The target is 3-hydroxyacyl-[acyl-carrier-protein] dehydratase FabZ, from Streptomycetaceae.

Target sequence: MNPEFRITSVIPHRHPALLVDRLGEVEPGKHLTAYKAVSVAEPAYRGLAQGAAQEYAYPASMMLESWAQAALLLACWERPNPDVRTGQVTLGAGVRDARVLGSVYPGSVLVHEVTLVRDLGDTVVTRGSSSVDGRRVLEVEQLTFALRPAAELESLAEAAVLASP

Starting nanobody binder, numbered sequentially along the chain: QVQLQESGGGLVQPGGSLRLSCAASGTIISRSIMGWYRQAPGKERELVASISFLGFIEYAESVEGRFTISRDNVKNTLYLQMNSLKPEDTAMYYCRDFNYGSWGQGTQVTVSS

Predicted starting complex, target first:
Amino acid sequence: MNPEFRITSVIPHRHPALLVDRLGEVEPGKHLTAYKAVSVAEPAYRGLAQGAAQEYAYPASMMLESWAQAALLLACWERPNPDVRTGQVTLGAGVRDARVLGSVYPGSVLVHEVTLVRDLGDTVVTRGSSSVDGRRVLEVEQLTFALRPAAELESLAEAAVLASP
Amino acid sequence: QVQLQESGGGLVQPGGSLRLSCAASGTIISRSIMGWYRQAPGKERELVASISFLGFIEYAESVEGRFTISRDNVKNTLYLQMNSLKPEDTAMYYCRDFNYGSWGQGTQVTVSS
Repeated sequence: MNPEFRITSVIPHRHPALLVDRLGEVEPGKHLTAYKAVSVAEPAYRGLAQGAAQEYAYPASMMLESWAQAALLLACWERPNPDVRTGQVTLGAGVRDARVLGSVYPGSVLVHEVTLVRDLGDTVVTRGSSSVDGRRVLEVEQLTFALRPAAELESLAEAAVLASP
Repeated sequence: QVQLQESGGGLVQPGGSLRLSCAASGTIISRSIMGWYRQAPGKERELVASISFLGFIEYAESVEGRFTISRDNVKNTLYLQMNSLKPEDTAMYYCRDFNYGSWGQGTQVTVSS
């Protein structure tokens, strides 16, 4: 892995919305592996009661979002969009047949595998899975991204939130 | 700062309906993972429903088919429509922004005859 391949150079997500920690193998236009370490220190666990073990399951919607960011990394690898105020902003246009197969807890590392299915320019279709210790916990049959110019999607509030330090 | 303000709780008879609202500031709910939690006396706080940035929705089994989560991106407001309410739905309901880990102060829902 090359530490100089920074995730924030490809996608605009920043803390606390950035949910991918590092990259594995990247085959541009084909496949990408990415990693998300699930930590008890994450804002997602803020304010949870002591001793409530079930409350520490990583939310399924956050797991899907983490995978979607890995998919976006692949989709934007050759056309980076690190700043939502300029260029194109990527939206998920739809998810088909996403299945959660297991729970994930702090101390786990999600391994995301993403395959690019189709790139139509303004629409990119991906699929793949996530695993913890070789055990599949998420499968995504299809996630479609729409790429839109920032001017079409911009509201001042949306741009300000994403650009916050 | 993210601020979340719940409203719409109250006392209702079994079988009734309530609509909870969560007005958000300091975050854009259409670009966040948002959810509703509840905590009954003596019990752990539990996830009731969540909606992701992409619109993926998850419900607790105990409320599926009866509760509907939604959002109004113009008003920057999250909703929980609660139908066919049961006494076991009695709890303090909290709005949450998962990305910031922020919680609202809660709104009480009481279902009793």

Every structure and binding outcome here is a computed prediction, not a measurement.

## Step 1: Two aromatics in CDR2

Could p.Phe53Tyr/p.Phe56Leu give the binder a tighter hold on the target? The starting design cannot be placed reliably, so neither phenylalanine has known contacts.

No, the predicted hold stays similar, and the starting design remains the baseline. Binder Tyr53 rests against target Glu65, and binder Leu56 against target Leu64, but these helix contacts bring no clear gain.

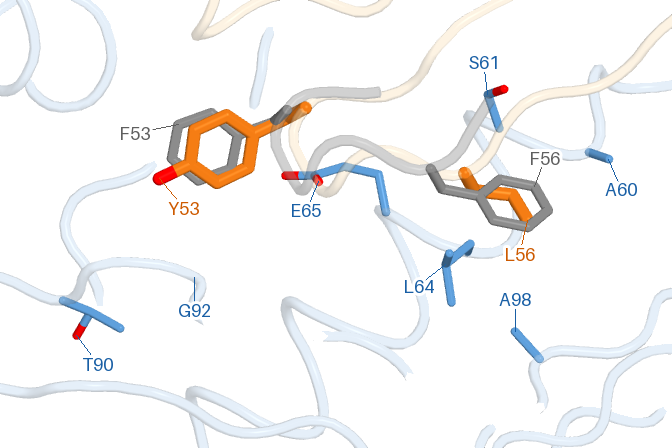
The p.Phe53Tyr/p.Phe56Leu sites, with old side chains in gray, new ones in orange and target residues, including Leu64 and Glu65, in blue. Only one of the repeated predictions is pictured each time, with dashes for its possible hydrogen bonds; the text goes by what most predictions agree on, which may be fewer bonds.

## Step 2: Isoleucine at 31

What does p.Arg31Ile do to the interaction? The binder's CDR1 arginine has no established partner.

It loosens the predicted interaction and is dropped. The binder still has no dependable position on the target, so contacts cannot explain the decline.

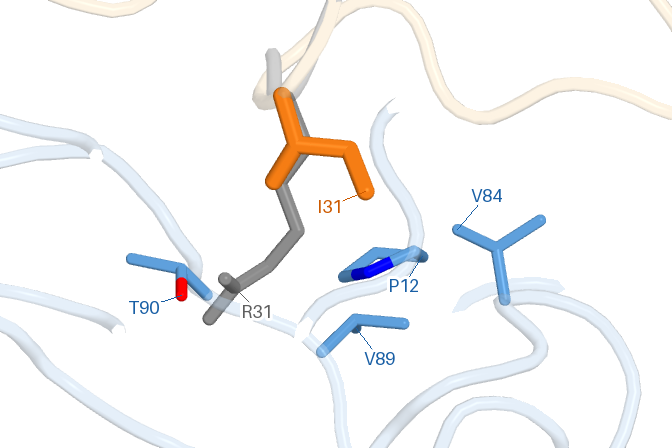
The p.Arg31Ile site near target Pro12, Val84, Val89 and Thr90, with the old binder overlaid on the new pose.

## Step 3: Aspartate at 99

Would p.Asn99Asp make the binder better? What this CDR3 asparagine touches is unknown.

Probably not; it looks worse in the prediction, and Asn99 stays. Aspartate adds negative charge with little change in shape, so the charge may be unwelcome, though there is no trustworthy pose to confirm this.

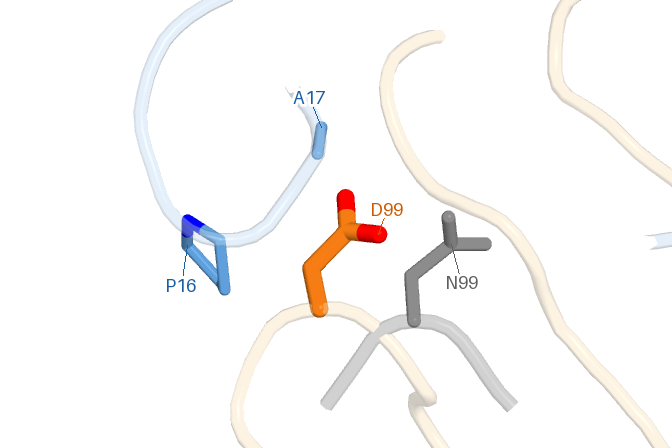
The p.Asn99Asp site with target Pro16 and Ala17.

## Step 4: Histidine at 31

Does p.Arg31His reduce the binder's affinity? The arginine's contacts remain undefined.

Yes, predicted affinity seems to decrease, and the baseline stands. The binding mode is again uncertain. Since both isoleucine and histidine fall short, arginine's length or charge may be useful here.

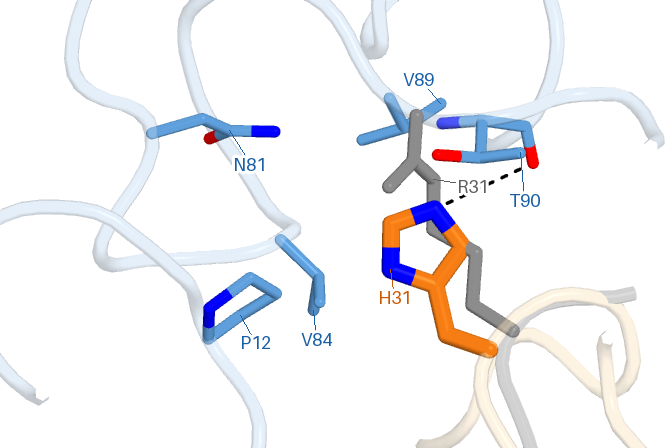
The p.Arg31His site near target Pro12, Asn81 and Val84, with the old binder overlaid on the new pose.

## Step 5: Tryptophan at 101

Could p.Gly101Trp tighten the binder's hold? No contacts can be assigned to this CDR3 glycine.

No, the modelled hold is looser, so glycine stays. The variant finds no reliable placement. A bulky ring might crowd or stiffen the loop, but that is a guess from general chemistry.

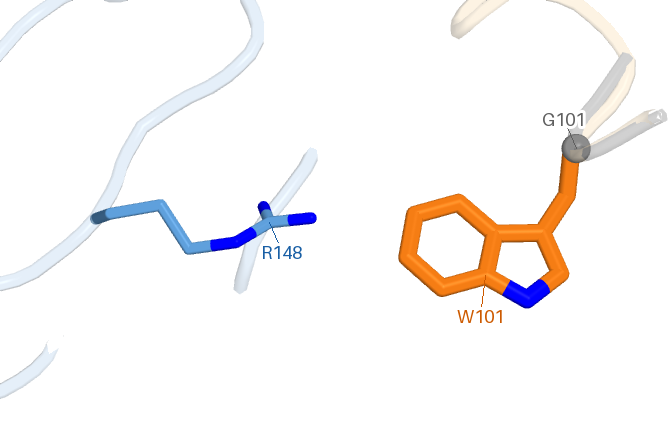
The p.Gly101Trp site near target Arg148, with the old binder overlaid on the new pose.

## Step 6: Serine at 53

What does p.Phe53Ser do to the interaction? The CDR2 ring it removes has no defined partner in the baseline.

It tightens the predicted interaction and becomes the baseline. The binder now takes a credible pose, with its Ser53 hydrogen-bonded to target Glu65. A small polar group seems to suit this acidic helix residue. Tyrosine, tried alongside another mutation in step 1, also has a hydroxyl, but perhaps holds it too far out to make that bond.

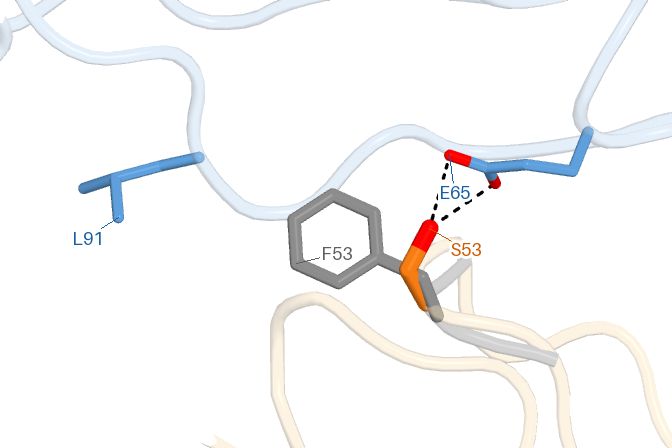
The p.Phe53Ser site with target Glu65 and Leu91.

## Step 7: Phenylalanine at 100

Would p.Tyr100Phe make the binder better? Its Tyr100, in CDR3, lies against Pro16 in a target loop.

Probably not; predicted binding looks unchanged, and the mutation is not kept. Phe100 retains that contact and hydrogen-bonds through its backbone to target Arg46, while binder Leu54 reaches target Leu143. The tyrosine hydroxyl appears dispensable, and the added contacts bring no evident benefit.

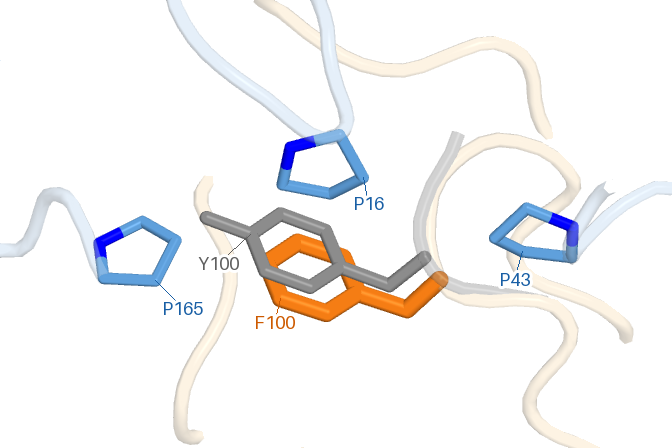
The p.Tyr100Phe site with target Pro16, Pro43 and Pro165.

## Step 8: Neighbours in CDR3

Does p.Asn99Thr/p.Tyr100Arg reduce affinity? Binder Asn99 touches target Pro16 and Ala17, and binder Tyr100 shares the proline.

No, predicted affinity seems to increase, and both mutations join the baseline. Thr99 touches only Ala17 of the target. Arg100 stays against target Pro16, and its backbone bonds to target Arg46. That bond also appears in step 7 without a gain, so it is unlikely to be the whole explanation. Neither mutation can be credited alone.

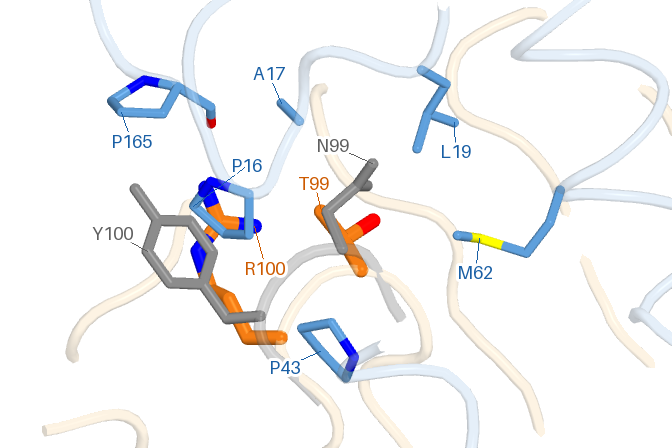
The p.Asn99Thr/p.Tyr100Arg sites with target residues including Pro16, Ala17 and Pro43.

## Step 9: Positions 50 and 96

Could p.Ser50Tyr/p.Arg96Gln give a tighter hold? Binder Ser50 hydrogen-bonds to target Ser61, and binder Arg96 to the backbone of target Ala44 and Arg46.

No, the predicted hold is far looser, and the pair is discarded. The binder loses its well-defined position. Tyrosine may be too large for the space by the target helix, glutamine may be a poor substitute for arginine, or both.

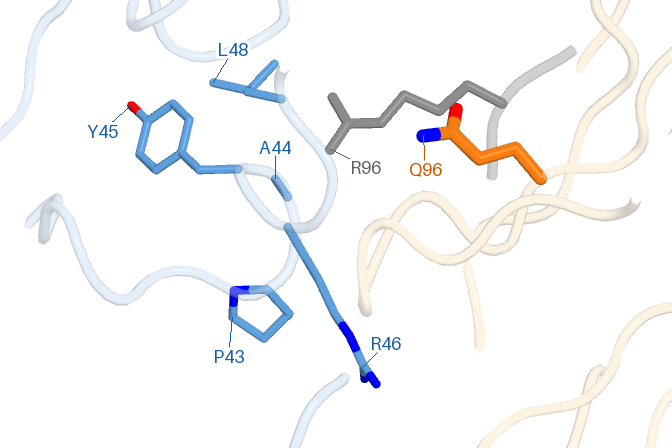
The p.Arg96Gln site with target residues including Ala44, Arg46 and Leu48.

## Step 10: Phenylalanine at 96

What does p.Arg96Phe do to the interaction? It removes the CDR3 side chain that bonds to the backbone of target Ala44 and Arg46.

It tightens the modelled interaction and is carried forward. Phe96 settles against target Ala44. Elsewhere, binder Tyr37, Ser52 and Leu54 gain contact with target Leu48, Ser61 and Leu143, respectively, while binder Arg100 loses its backbone bond to target Arg46. Nonpolar packing and a subtly different fit seem to outweigh the lost hydrogen bonds.

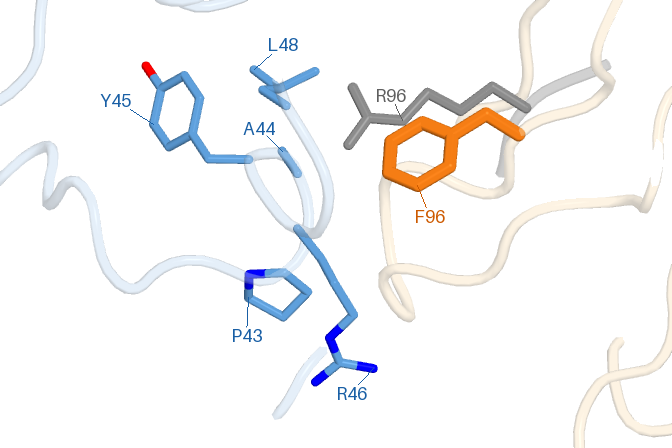
The p.Arg96Phe site with target residues including Ala44, Arg46 and Leu48.

## Step 11: Valine at 54

Would p.Leu54Val make the binder better? Its Leu54, in CDR2, meets Leu143 on a target strand.

Probably, yes: predicted binding improves, and this becomes the baseline. Val54 keeps that contact and adds target Ala68 and Ala93. The backbone of binder Ser53 now bonds to target Glu65, while binder Phe56 reaches target Ser61 and binder Phe98 reaches target Met62. The shorter side chain plausibly lets CDR2 sit closer in the hydrophobic patch between helix and strands.

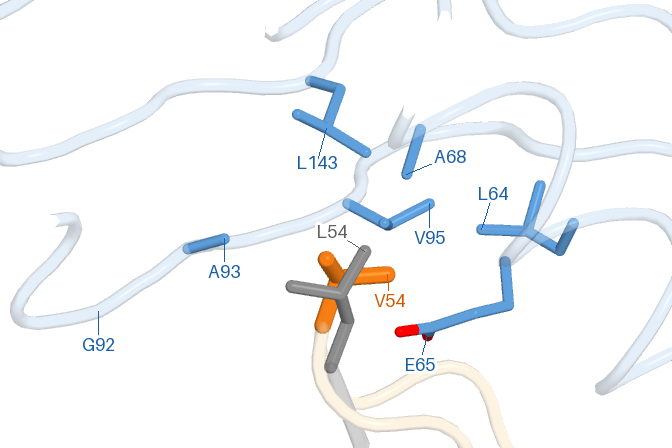
The p.Leu54Val site with target residues including Ala68, Ala93, Val95 and Leu143.

## Step 12: Valine at 34

Does p.Met34Val reduce affinity? Binder Met34, in CDR1, makes no lasting contact with the target.

No, predicted affinity seems steady, and the baseline keeps methionine. Valine does not engage the target either. This position usually faces a nanobody's core, which may explain the lack of effect.

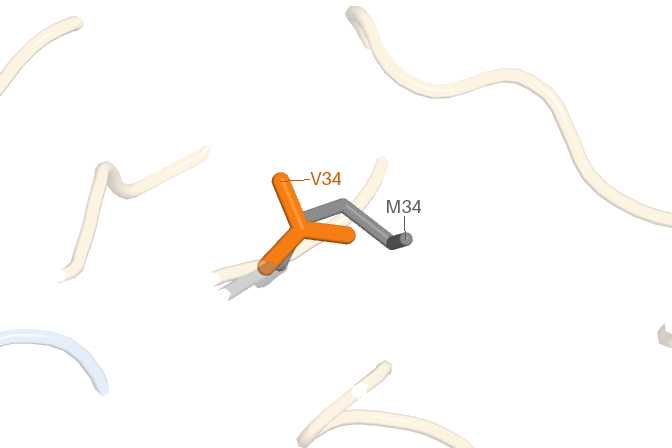
The p.Met34Val site, with no target residue close enough to be drawn.

## Step 13: Methionine at 28

Could p.Ile28Met tighten the hold? Binder Ile28, in CDR1, leans on Val161 near the target's C-terminus.

No, the computed hold stays similar, and isoleucine remains. Met28 finds no consistent partner, which suggests that the contact with target Val161 contributes little.

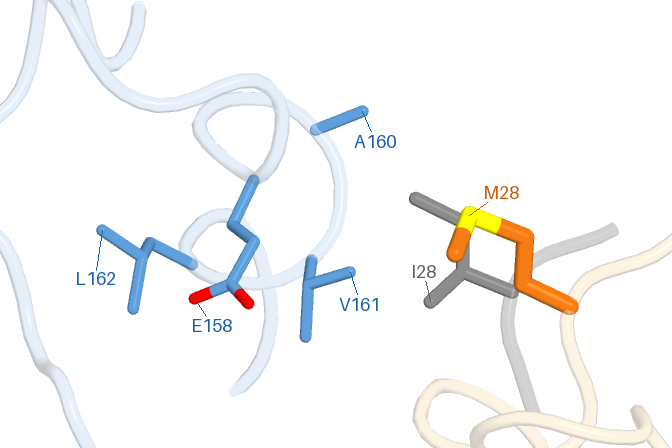
The p.Ile28Met site with target Glu158, Ala160, Val161 and Leu162.

## Step 14: Positions 50 and 99

What does p.Ser50Tyr/p.Thr99Phe do to the interaction? Binder Ser50 hydrogen-bonds to target Ser61, and binder Thr99 touches target Ala17.

It greatly loosens the predicted interaction, and neither mutation is kept. The binder can no longer be placed with confidence. Tyr50 is common to this setback and step 9, making bulk at that position the main suspect. It is not tested alone, however, and Phe99 may also do harm.

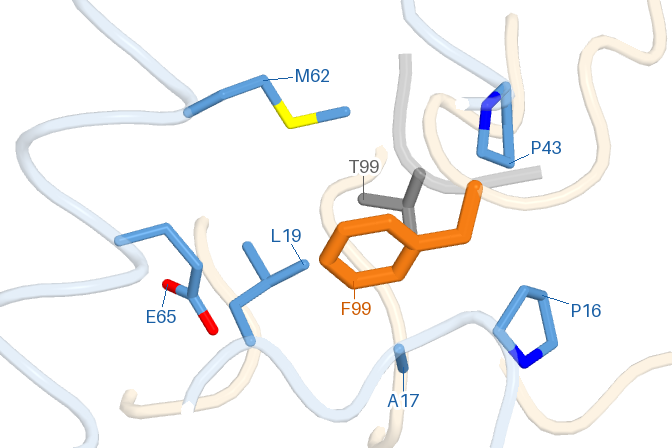
The p.Thr99Phe site with target residues including Pro16, Ala17 and Met62.

## Step 15: Positions 33 and 98

Would p.Ile33Ala/p.Phe98Leu make the binder better? Its Ile33 touches target Ser61, Met62 and Glu65. Its Phe98 lies against target Ala44, Pro59 and Met62, and shares a backbone-to-backbone hydrogen bond with that alanine.

Probably, yes: binding is predicted to improve, and both mutations are kept. Ala33 still meets target Ser61 and Glu65. Leu98 retains target Pro59, Met62 and the backbone bond, but no longer packs against Ala44. Binder Val54 leaves target Ala68 and gains a backbone-to-backbone bond with target Val95, while binder Phe56 leaves target Ser61. Less bulk may let CDR2 align with the target strand, though the two mutations' effects cannot be separated.

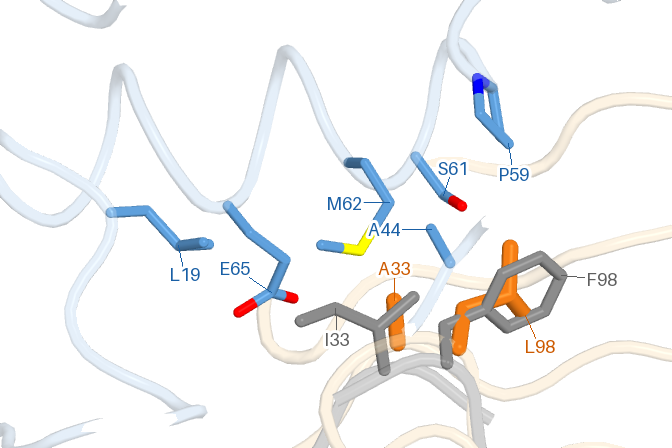
The p.Ile33Ala/p.Phe98Leu sites with target residues including Ala44, Pro59, Ser61, Met62 and Glu65.

## What this target wants

The best design comes from step 15 and carries p.Ile33Ala/p.Phe53Ser/p.Leu54Val/p.Arg96Phe/p.Phe98Leu/p.Asn99Thr/p.Tyr100Arg. It is predicted to bind far better than the start, with a confidently modelled interface.

Final sequence: QVQLQESGGGLVQPGGSLRLSCAASGTIISRSAMGWYRQAPGKERELVASISSVGFIEYAESVEGRFTISRDNVKNTLYLQMNSLKPEDTAMYYCFDLTRGSWGQGTQVTVSS

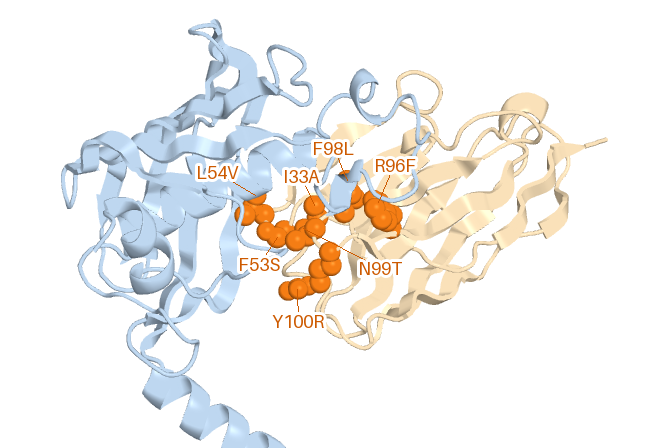
The whole final complex, with the target pale blue, the binder pale orange and side chains that differ from the start as orange spheres.

Along the target's helical surface from Ala60 to Glu65, the predictions favor small binder side chains: serines at 50 and 53 to hydrogen-bond with target Ser61 and Glu65, with Ala33 and Ser52 alongside. Binder Glu58 adds a bond to the backbone of target Ala60. The neighbouring strands appear to want hydrophobic partners. Compact binder Val54 meets target Ala93, Val95 and Leu143, while binder Phe56 spans target Ala60, Leu64, Ala98 and Val100.

In CDR3, the predictions favor nonpolar Phe96 against target Ala44, and Leu98, introduced with Ala33, against target Pro59 and Met62. Binder Thr99 and Arg100, favored as a pair, cover target Ala17 and Pro16. Binder Gly101 and Trp103 hydrogen-bond with target Arg46. The framework also extends the interface, with Tyr37 and Trp103 on target Leu48, Glu44 on target Ala49, and the Arg45 backbone bonded to target Tyr56.

The predictions argue against tyrosine at binder position 50, although that evidence comes only from paired mutations. On the poorly placed starting design, they also disfavor tryptophan at 101, aspartate at 99, and isoleucine or histidine at 31. Overall, they favor a close fit over extra bulk, with small polar groups at the helix and well-sized hydrophobic groups around it.